Designing a minibinder against a Collimonas DUF985 protein

The target is a DUF985 domain-containing protein from Collimonas, or possibly one domain of it. The site takes in its N-terminal strand, neighboring strands and loops, and its C-terminal tail. All structures here are modeled, and every verdict on binding is a prediction drawn from them, not a measurement.

Target sequence: MIFYLLPAEAISSWHSLKDTREVFKQISGASLFIPKIDASGHWRSEEEASYENDVVIEKNKAAGFGDWFGAYPNGEYGLVTCECRGPFEFAKFKIATPENLSDFHRQNPERQHMIDKLAPKSS

Starting binder: NTEEKVLKAFEKSAKKMQKLLKKNGLFDEKYWKKQMKKRVKIIKKLAKEGIFDKKEKVKFKLFIN

The two are predicted to dock like this:
């Protein structure tokens, strides 16, 4: 069983999974907000993994990388389970690059705050 | 016990994520230590509450600063 724990002020940066369907189910604490940008870089939705609503990250129908998504908790912490459907050995992820972020901003001018909130931090 | 088992699983997953973050130039040691300390504290509390009881093959997914 795979757990994903996100404390307050922590985020999951924008990333995408290859050929992987993932289901997030709330187990404890606050819900998780899970914003999505489609594979072409256009805003899709902000979903909430809650006791009443599981969040599904679908596979790309054309094979390859699916939606970009991140996460942040709606409170002091959020704990979800993560269930993957598809060959685990083929599951790969990529982290949004500065070029990806630039494209997100260009395509989604009204979403700048959220795009920045979940941007990978540089060291 | 369950707490020790779960913390070991968390530490294993954390090491993998740390390597990935370093490879991608995204690792910040101060931020990482702070985030890991917060997670360990919460995991210990949840283990005492029975959240992880009777769970097999416990693994953690960790993303990213």
């Amino acid at each position: 069983m795979i757990f994903y724990l996100l404390p307050a002020e922590a985020i999951s940066s924008w990333h995408s999974l290859k050929d992987t369907r993932e289901v997030f189910k709330q187990i404890s604490g606050a819900s998780l907000f899970i914003p999505k940008i489609d594979a072409s870089g256009h805003w899709r939705s902000e979903e909430e993994a809650s006791y009443e609503n599981d969040v599904v990250i679908e596979k790309n129908k054309a094979a390859g990388f699916g939606d970009w998504f991140g996460a942040y908790p709606n409170g002091e912490y959020g704990l979800v389970t993560c269930e993957c459907r598809g060959p685990f050995e083929f599951a790969k992820f990529k982290i949004a690059t500065p070029e990806n972020l630039s494209d997100f901003h260009r395509q989604n001018p009204e979403r700048q705050h959220m795009i920045d909130k979940l941007a990978p931090k540089s060291s | 016990n369950t707490e020790e088992k779960v913390l070991k699983a968390f530490e294993k997953s954390a090491k993998k994520m740390q390597k990935l973050l370093k490879k991608n130039g995204l690792f910040d040691e101060k931020y990482w230590k702070k985030q890991m300390k917060k997670r360990v504290k919460i995991i210990k509390k949840l283990a005492k509450e029975g959240i992880f009881d009777k769970k097999e093959k416990v693994k953690f997914k960790l993303f990213i600063n």

The binder sets two helices against the target and pairs a short strand with the target's Met1 and Phe3. Mutations are always in the binder. Each mutant is built on and compared with the reference, the best design so far, initially the starting binder.

Applied together, Tyr31 to Asp, Arg39 to Tyr, Leu46 to Ile and Ile64 to Leu are predicted to be detrimental to binding. Tyr39 preserves the arginine's contacts with target Leu5 and Pro7, and Asp31 gains a salt bridge to target Lys121. However, binder Lys55 and Glu56 let go of target Met1, so a loosened strand end may outweigh that gain.

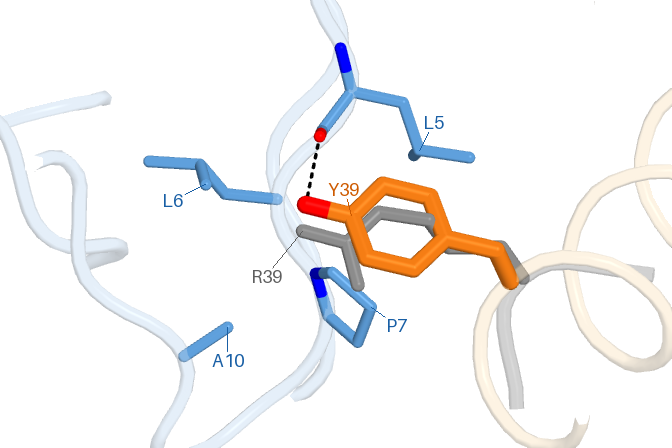
Arg39 to Tyr near target Leu5 and Pro7, with the old side chain gray, the new one orange and target residues blue. The close-ups each come from a single predicted structure, whose polar contacts are dashed; the text goes by what most predictions agree on, which may be fewer bonds.

The mutant with Tyr31 to Phe, Leu62 to Phe, Phe63 to Val and Asn65 to Lys seems, in the model, to bind less strongly than the reference. Val63 touches the same residues as the larger ring, perhaps less fully. Lys65 gives up asparagine's hydrogen bonds to target Ser13 and Lys121, and neither new phenylalanine finds a steady partner.

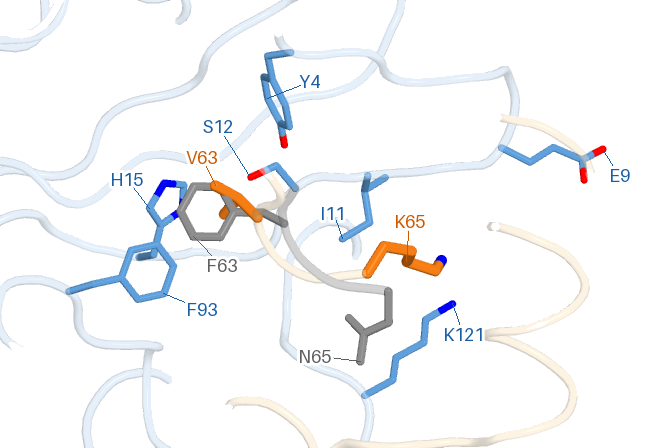
Phe63 to Val and Asn65 to Lys near target Tyr4, His15, Phe93 and Lys121.

When you introduce Leu46 to Trp, Ile51 to Ser, Phe60 to Lys and Asn65 to Trp, predicted affinity falls sharply. The model cannot place this mutant reliably. Plausibly, a charged lysine is a poor substitute for the ring against target Phe3, or tryptophan crowds target Tyr77.

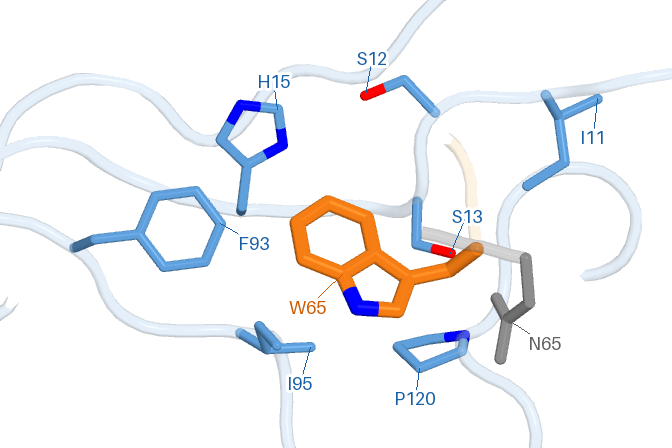
Asn65 to Trp near target Ser13, Phe93 and Ile95.

Given Arg39 to Phe, Phe60 to Ile, Lys61 to Asn and Asn65 to Lys, the mutant is expected to fall far short of the reference. Phe39 cannot hydrogen-bond to the backbone of target Leu5, and Ile60 only grazes target Phe3. Asn61 adds hydrogen bonds but loses the salt bridge to target Glu22. Extra hydrogen bonds apparently cannot offset the combined losses.

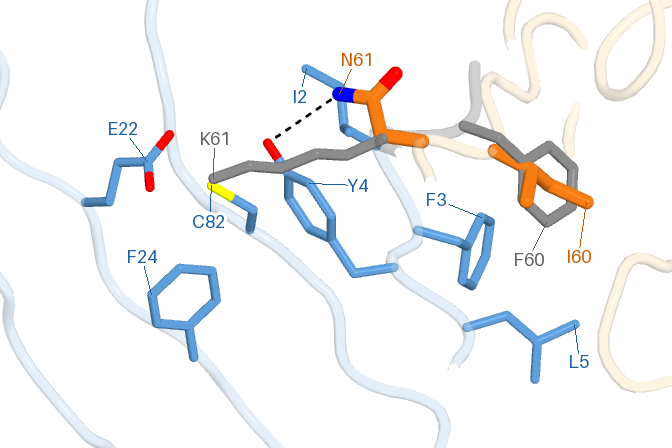
Lys61 to Asn and Phe60 to Ile near target Phe3, Tyr4 and Glu22.

The predicted effect of Leu26 to Arg, Asp28 to Pro, Glu56 to Asp and Val58 to Gln is strongly negative. No trustworthy arrangement emerges. Leu26 lies against target Ile95 and Pro120 in the reference, and Val58 against target Phe3, so polar replacements may spoil both greasy contacts.

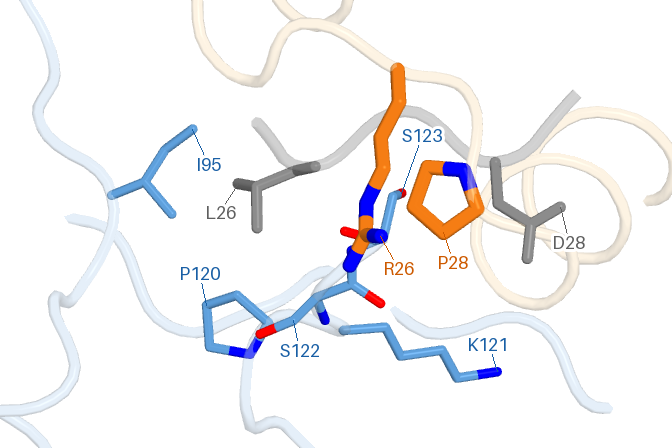
Leu26 to Arg and Asp28 to Pro, overlaid on the reference pose, near target Ile95 and Pro120.

Together, Asp28 to Glu, Gln35 to Lys, Phe52 to Trp and Glu56 to Arg are predicted to be very detrimental. Trp52 still meets target Phe3 and Leu79, but Arg56 loses the backbone hydrogen bond to target Met1, and binder Phe63 slips off target Ser12 and His15. The bigger ring may displace the strand, though these shifts hardly explain so large a drop.

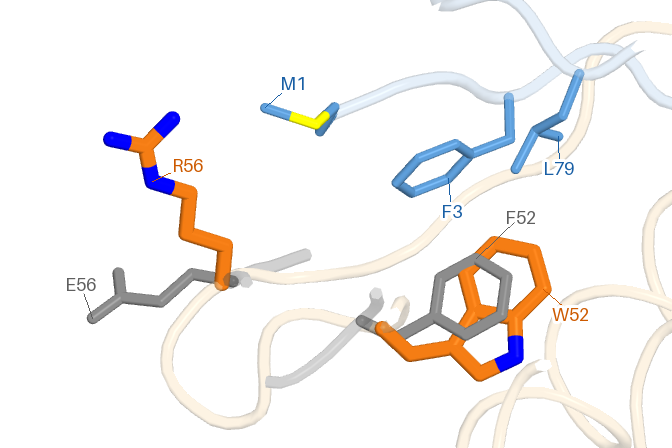
Phe52 to Trp and Glu56 to Arg near target Met1, Phe3 and Leu79.

With Asp28 to Leu, Ile42 to Leu, Lys57 to Val and Lys59 to Leu, modeled binding seems about as strong as the reference's. Leu42 keeps isoleucine's partners, Leu28 settles on the target's tail, and Leu59 reaches target Phe88. Val57 takes over from binder Val58 against target Phe3, suggesting contacts are traded with little net gain.

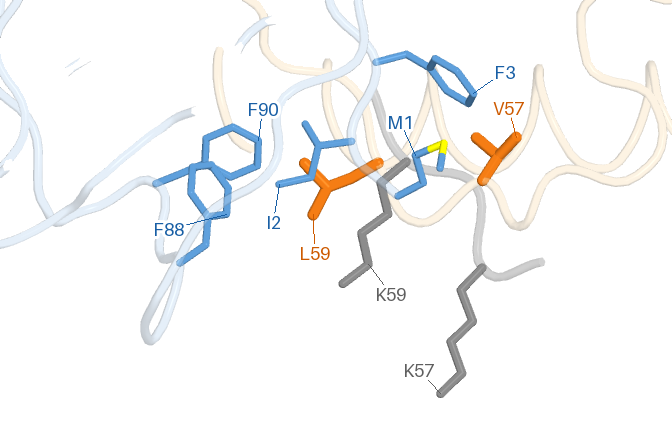
Lys59 to Leu and Lys57 to Val near target Ile2, Phe3 and Phe88.

When you put in Gln35 to Val, Phe63 to Tyr, Ile64 to Ser and Asn65 to Met, predicted affinity holds. Tyr63 stays on target His15 and Phe93, while Ser64 takes up target Tyr4 and Val35 meets target Ala10. These gains may balance the hydrogen bonds lost with Asn65.

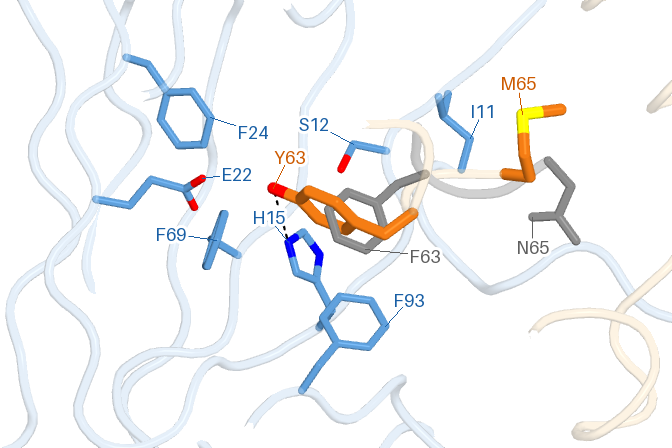
Phe63 to Tyr and Asn65 to Met near target Ile11, His15 and Phe93.

Given Lys38 to Ile, Lys61 to His, Phe63 to Tyr and Ile64 to Lys, the mutant is expected to roughly equal the reference. Salt bridges to target Glu9 and Glu22 disappear, so neither looks indispensable. His61 keeps its backbone bond to target Phe3 and adds packing on target Ile2, while Tyr63 moves to target Phe88.

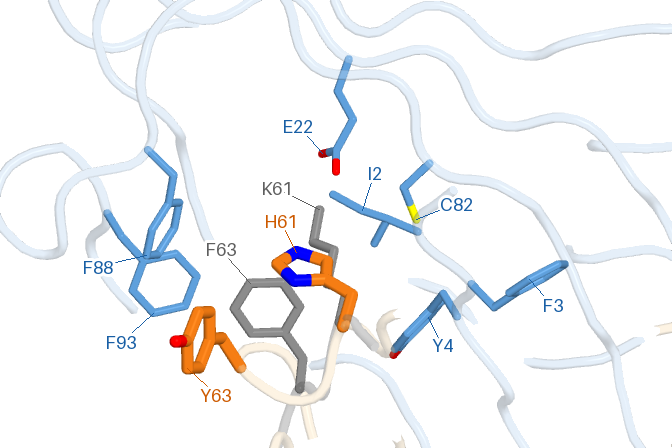
Lys61 to His and Phe63 to Tyr near target Ile2, Glu22 and Phe88.

The predicted effect of Leu20 to Tyr, Phe60 to Trp, Lys61 to Arg and Asn65 to Gln is positive. Tyr20 spreads from target Phe93 onto Phe90 and Ile95, and Trp60 covers target Leu79 as well as Phe3. Arg61 keeps the salt bridge to target Glu22, while its broad guanidinium-tipped side chain also reaches target Phe24 and hydrogen-bonds to His15. Gln65 stays near target Ser13 and Lys121. Fuller coverage probably helps, although no single mutation can be credited. All four are carried into the new reference.

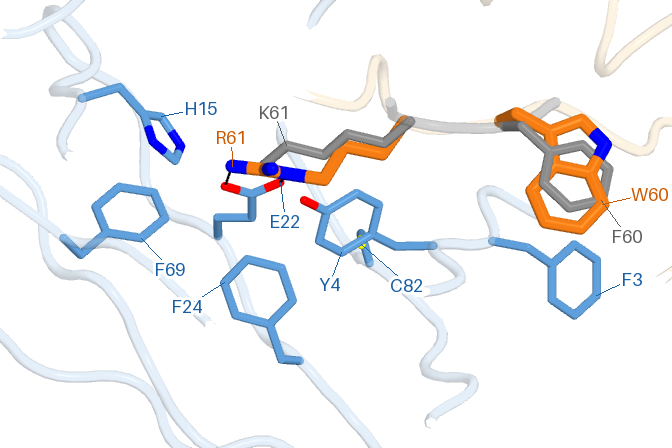
Lys61 to Arg and Phe60 to Trp near target Phe3, His15, Glu22 and Phe24.

Applied to this reference, Arg39 to Lys, Ile42 to Lys, Lys59 to Leu and Arg61 to Leu are predicted to be detrimental. Leu61 keeps the backbone pairing but loses target His15, Glu22 and Phe24, lacking arginine's reach and polar tip. Lys39 and Lys42 also cover target Leu5 and Pro7 less completely.

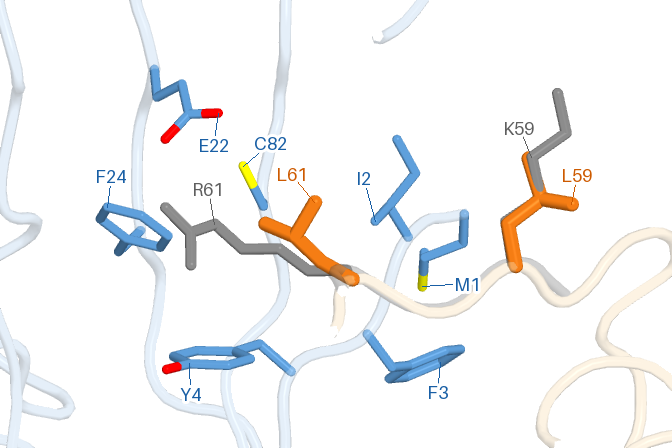
Arg61 to Leu and Lys59 to Leu near target Ile2, Glu22 and Phe24.

The mutant with Tyr20 to Gln, Leu26 to Val, Phe52 to Arg and Lys57 to Pro seems, by prediction, to bind far less strongly. Its position on the target is uncertain. Two rings that covered hydrophobic patches become polar side chains, and proline, lacking an amide hydrogen, could disturb pairing with target Met1.

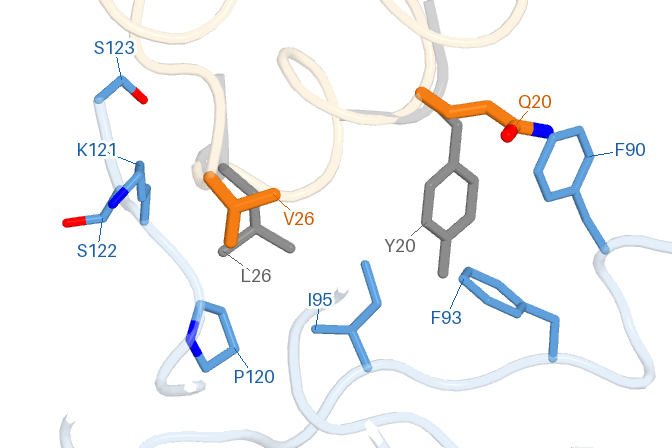
Tyr20 to Gln and Leu26 to Val, overlaid on the reference pose, near target Phe90, Phe93 and Ile95.

When you introduce Tyr20 to Phe, Lys59 to Glu, Trp60 to Phe and Ile64 to Pro, predicted affinity falls. Phe20 and Glu59 keep their predecessors' contacts. Phe60 no longer reaches target Leu79, Pro64 leaves target His15 and Phe93, and binder Arg61 loses its hydrogen bond to target His15. Thinner coverage along this stretch is the likely cost.

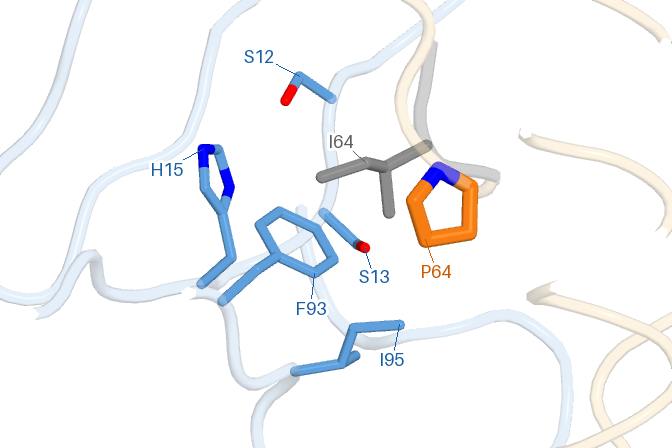
Ile64 to Pro near target Ser13, His15, Phe93 and Ile95.

Given Arg39 to Gln, Phe52 to Gln, Lys55 to Glu and Leu62 to Ile, the mutant is expected to fall well below the reference. The model settles on no dependable complex. Glutamines may be poor replacements for the arginine lying along target Leu5 and Pro7 and the ring on target Phe3 and Leu79.

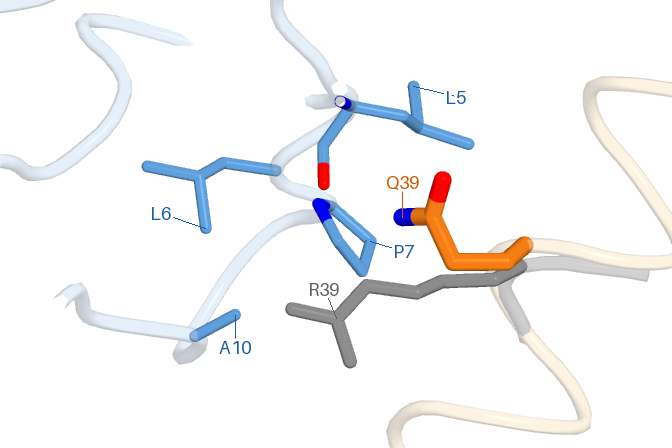
Arg39 to Gln, overlaid on the reference pose, near target Leu5 and Pro7.

The predicted effect of Leu46 to Ala, Lys57 to Tyr, Ile64 to Val and Gln65 to Glu is negative. Alanine is too short to reach target Tyr77, and Val64 loses target His15. Tyr57 and Glu65 still make backbone hydrogen bonds, so the trimmed hydrophobic side chains are the likelier cause.

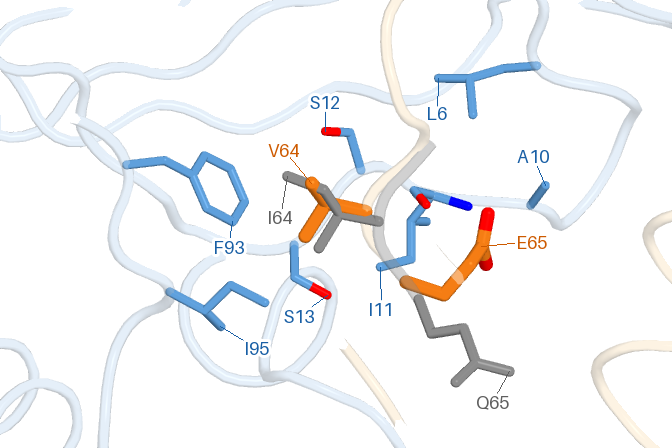
Gln65 to Glu and Ile64 to Val near target Ser13, Phe93 and Ile95.

Together, Met17 to Thr, Phe27 to Tyr, Gln35 to Asn and Lys57 to Gly are predicted to be beneficial. Their own contacts do not explain why: Thr17 loses target Phe93, Tyr27 only brushes the tail, Asn35 stays on target Ala10, and Gly57 retains the backbone bond to target Met1. The benefit may be indirect, as binder Asp28 now meets target Lys121 and binder Tyr31 hydrogen-bonds to the backbone of target Ile11. This mutant becomes the reference.

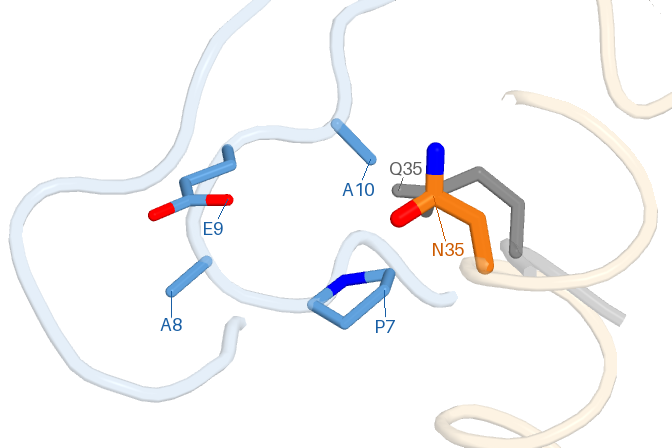
Gln35 to Asn near target Pro7, Glu9 and Ala10.

With Arg39 to Tyr, Ile42 to Met, Phe52 to Ile and Gln65 to Leu, modeled binding seems far weaker than the reference's. Tyr39 and Ile52 keep the same partners and Leu65 gains target Phe93 and Ile95, but Met42 loses target Pro7. Binder Gly25 and Asp28 also release the target's tail, which may contribute to the drop.

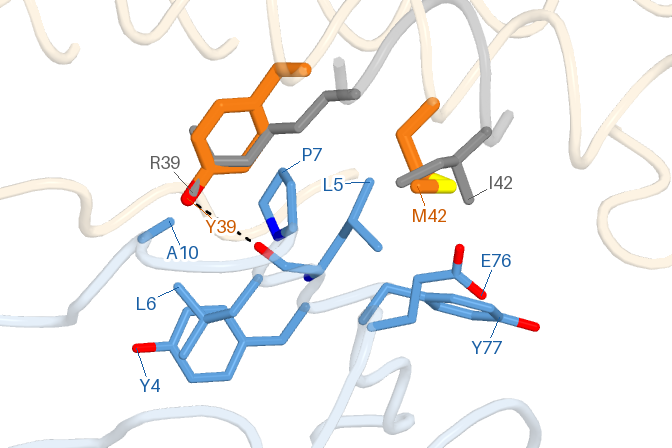
Arg39 to Tyr and Ile42 to Met near target Leu5, Pro7 and Tyr77.

The best design overall carries Thr17, Tyr20, Tyr27, Asn35, Gly57, Trp60, Arg61 and Gln65. It is predicted to bind far better than the starting binder, with a confidently modeled interface.

Final binder: NTEEKVLKAFEKSAKKTQKYLKKNGLYDEKYWKKNMKKRVKIIKKLAKEGIFDKKEGVKWRLFIQ

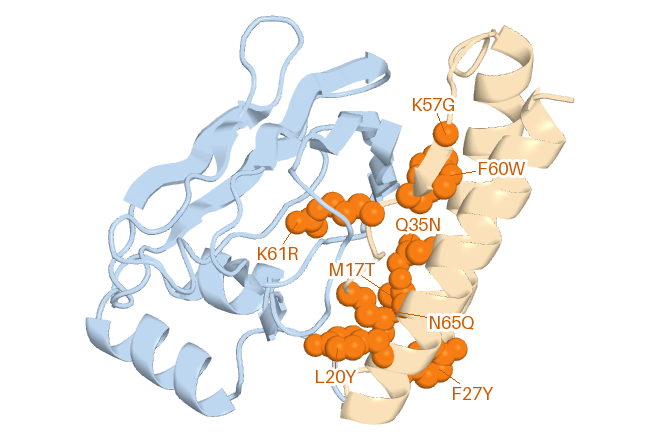
The final complex, with the target pale blue, the binder pale orange and side chains that differ from the start as orange spheres.

Because mutations always come in groups, preferences at individual positions are inferences. The predictions favor backbone pairing of binder positions 57 to 61 with target Met1 and Phe3, flanked by broad hydrophobic cover: Phe52 and Trp60 over target Phe3 and Leu79, Tyr20 over target Phe90, Phe93 and Ile95, and leucine or isoleucine at 62 and 64 on that same patch. Binder position 61 appears best as arginine, which can pack and bond among target His15, Glu22 and Phe24.

On the second helix, the predictions favor Arg39 along target Leu5, isoleucine or leucine at 42, and Leu46 against target Tyr77. Every mutant altering binder position 39, 46 or 52 is predicted to bind worse, even when contacts look preserved. Positions 35 and 57 seem more forgiving. The models argue against polar side chains at 26, 42, 52, 58 and 60, against shrinking the hydrophobic anchors, and against buying a new contact at the expense of the strand pairing or the hold on the target's tail.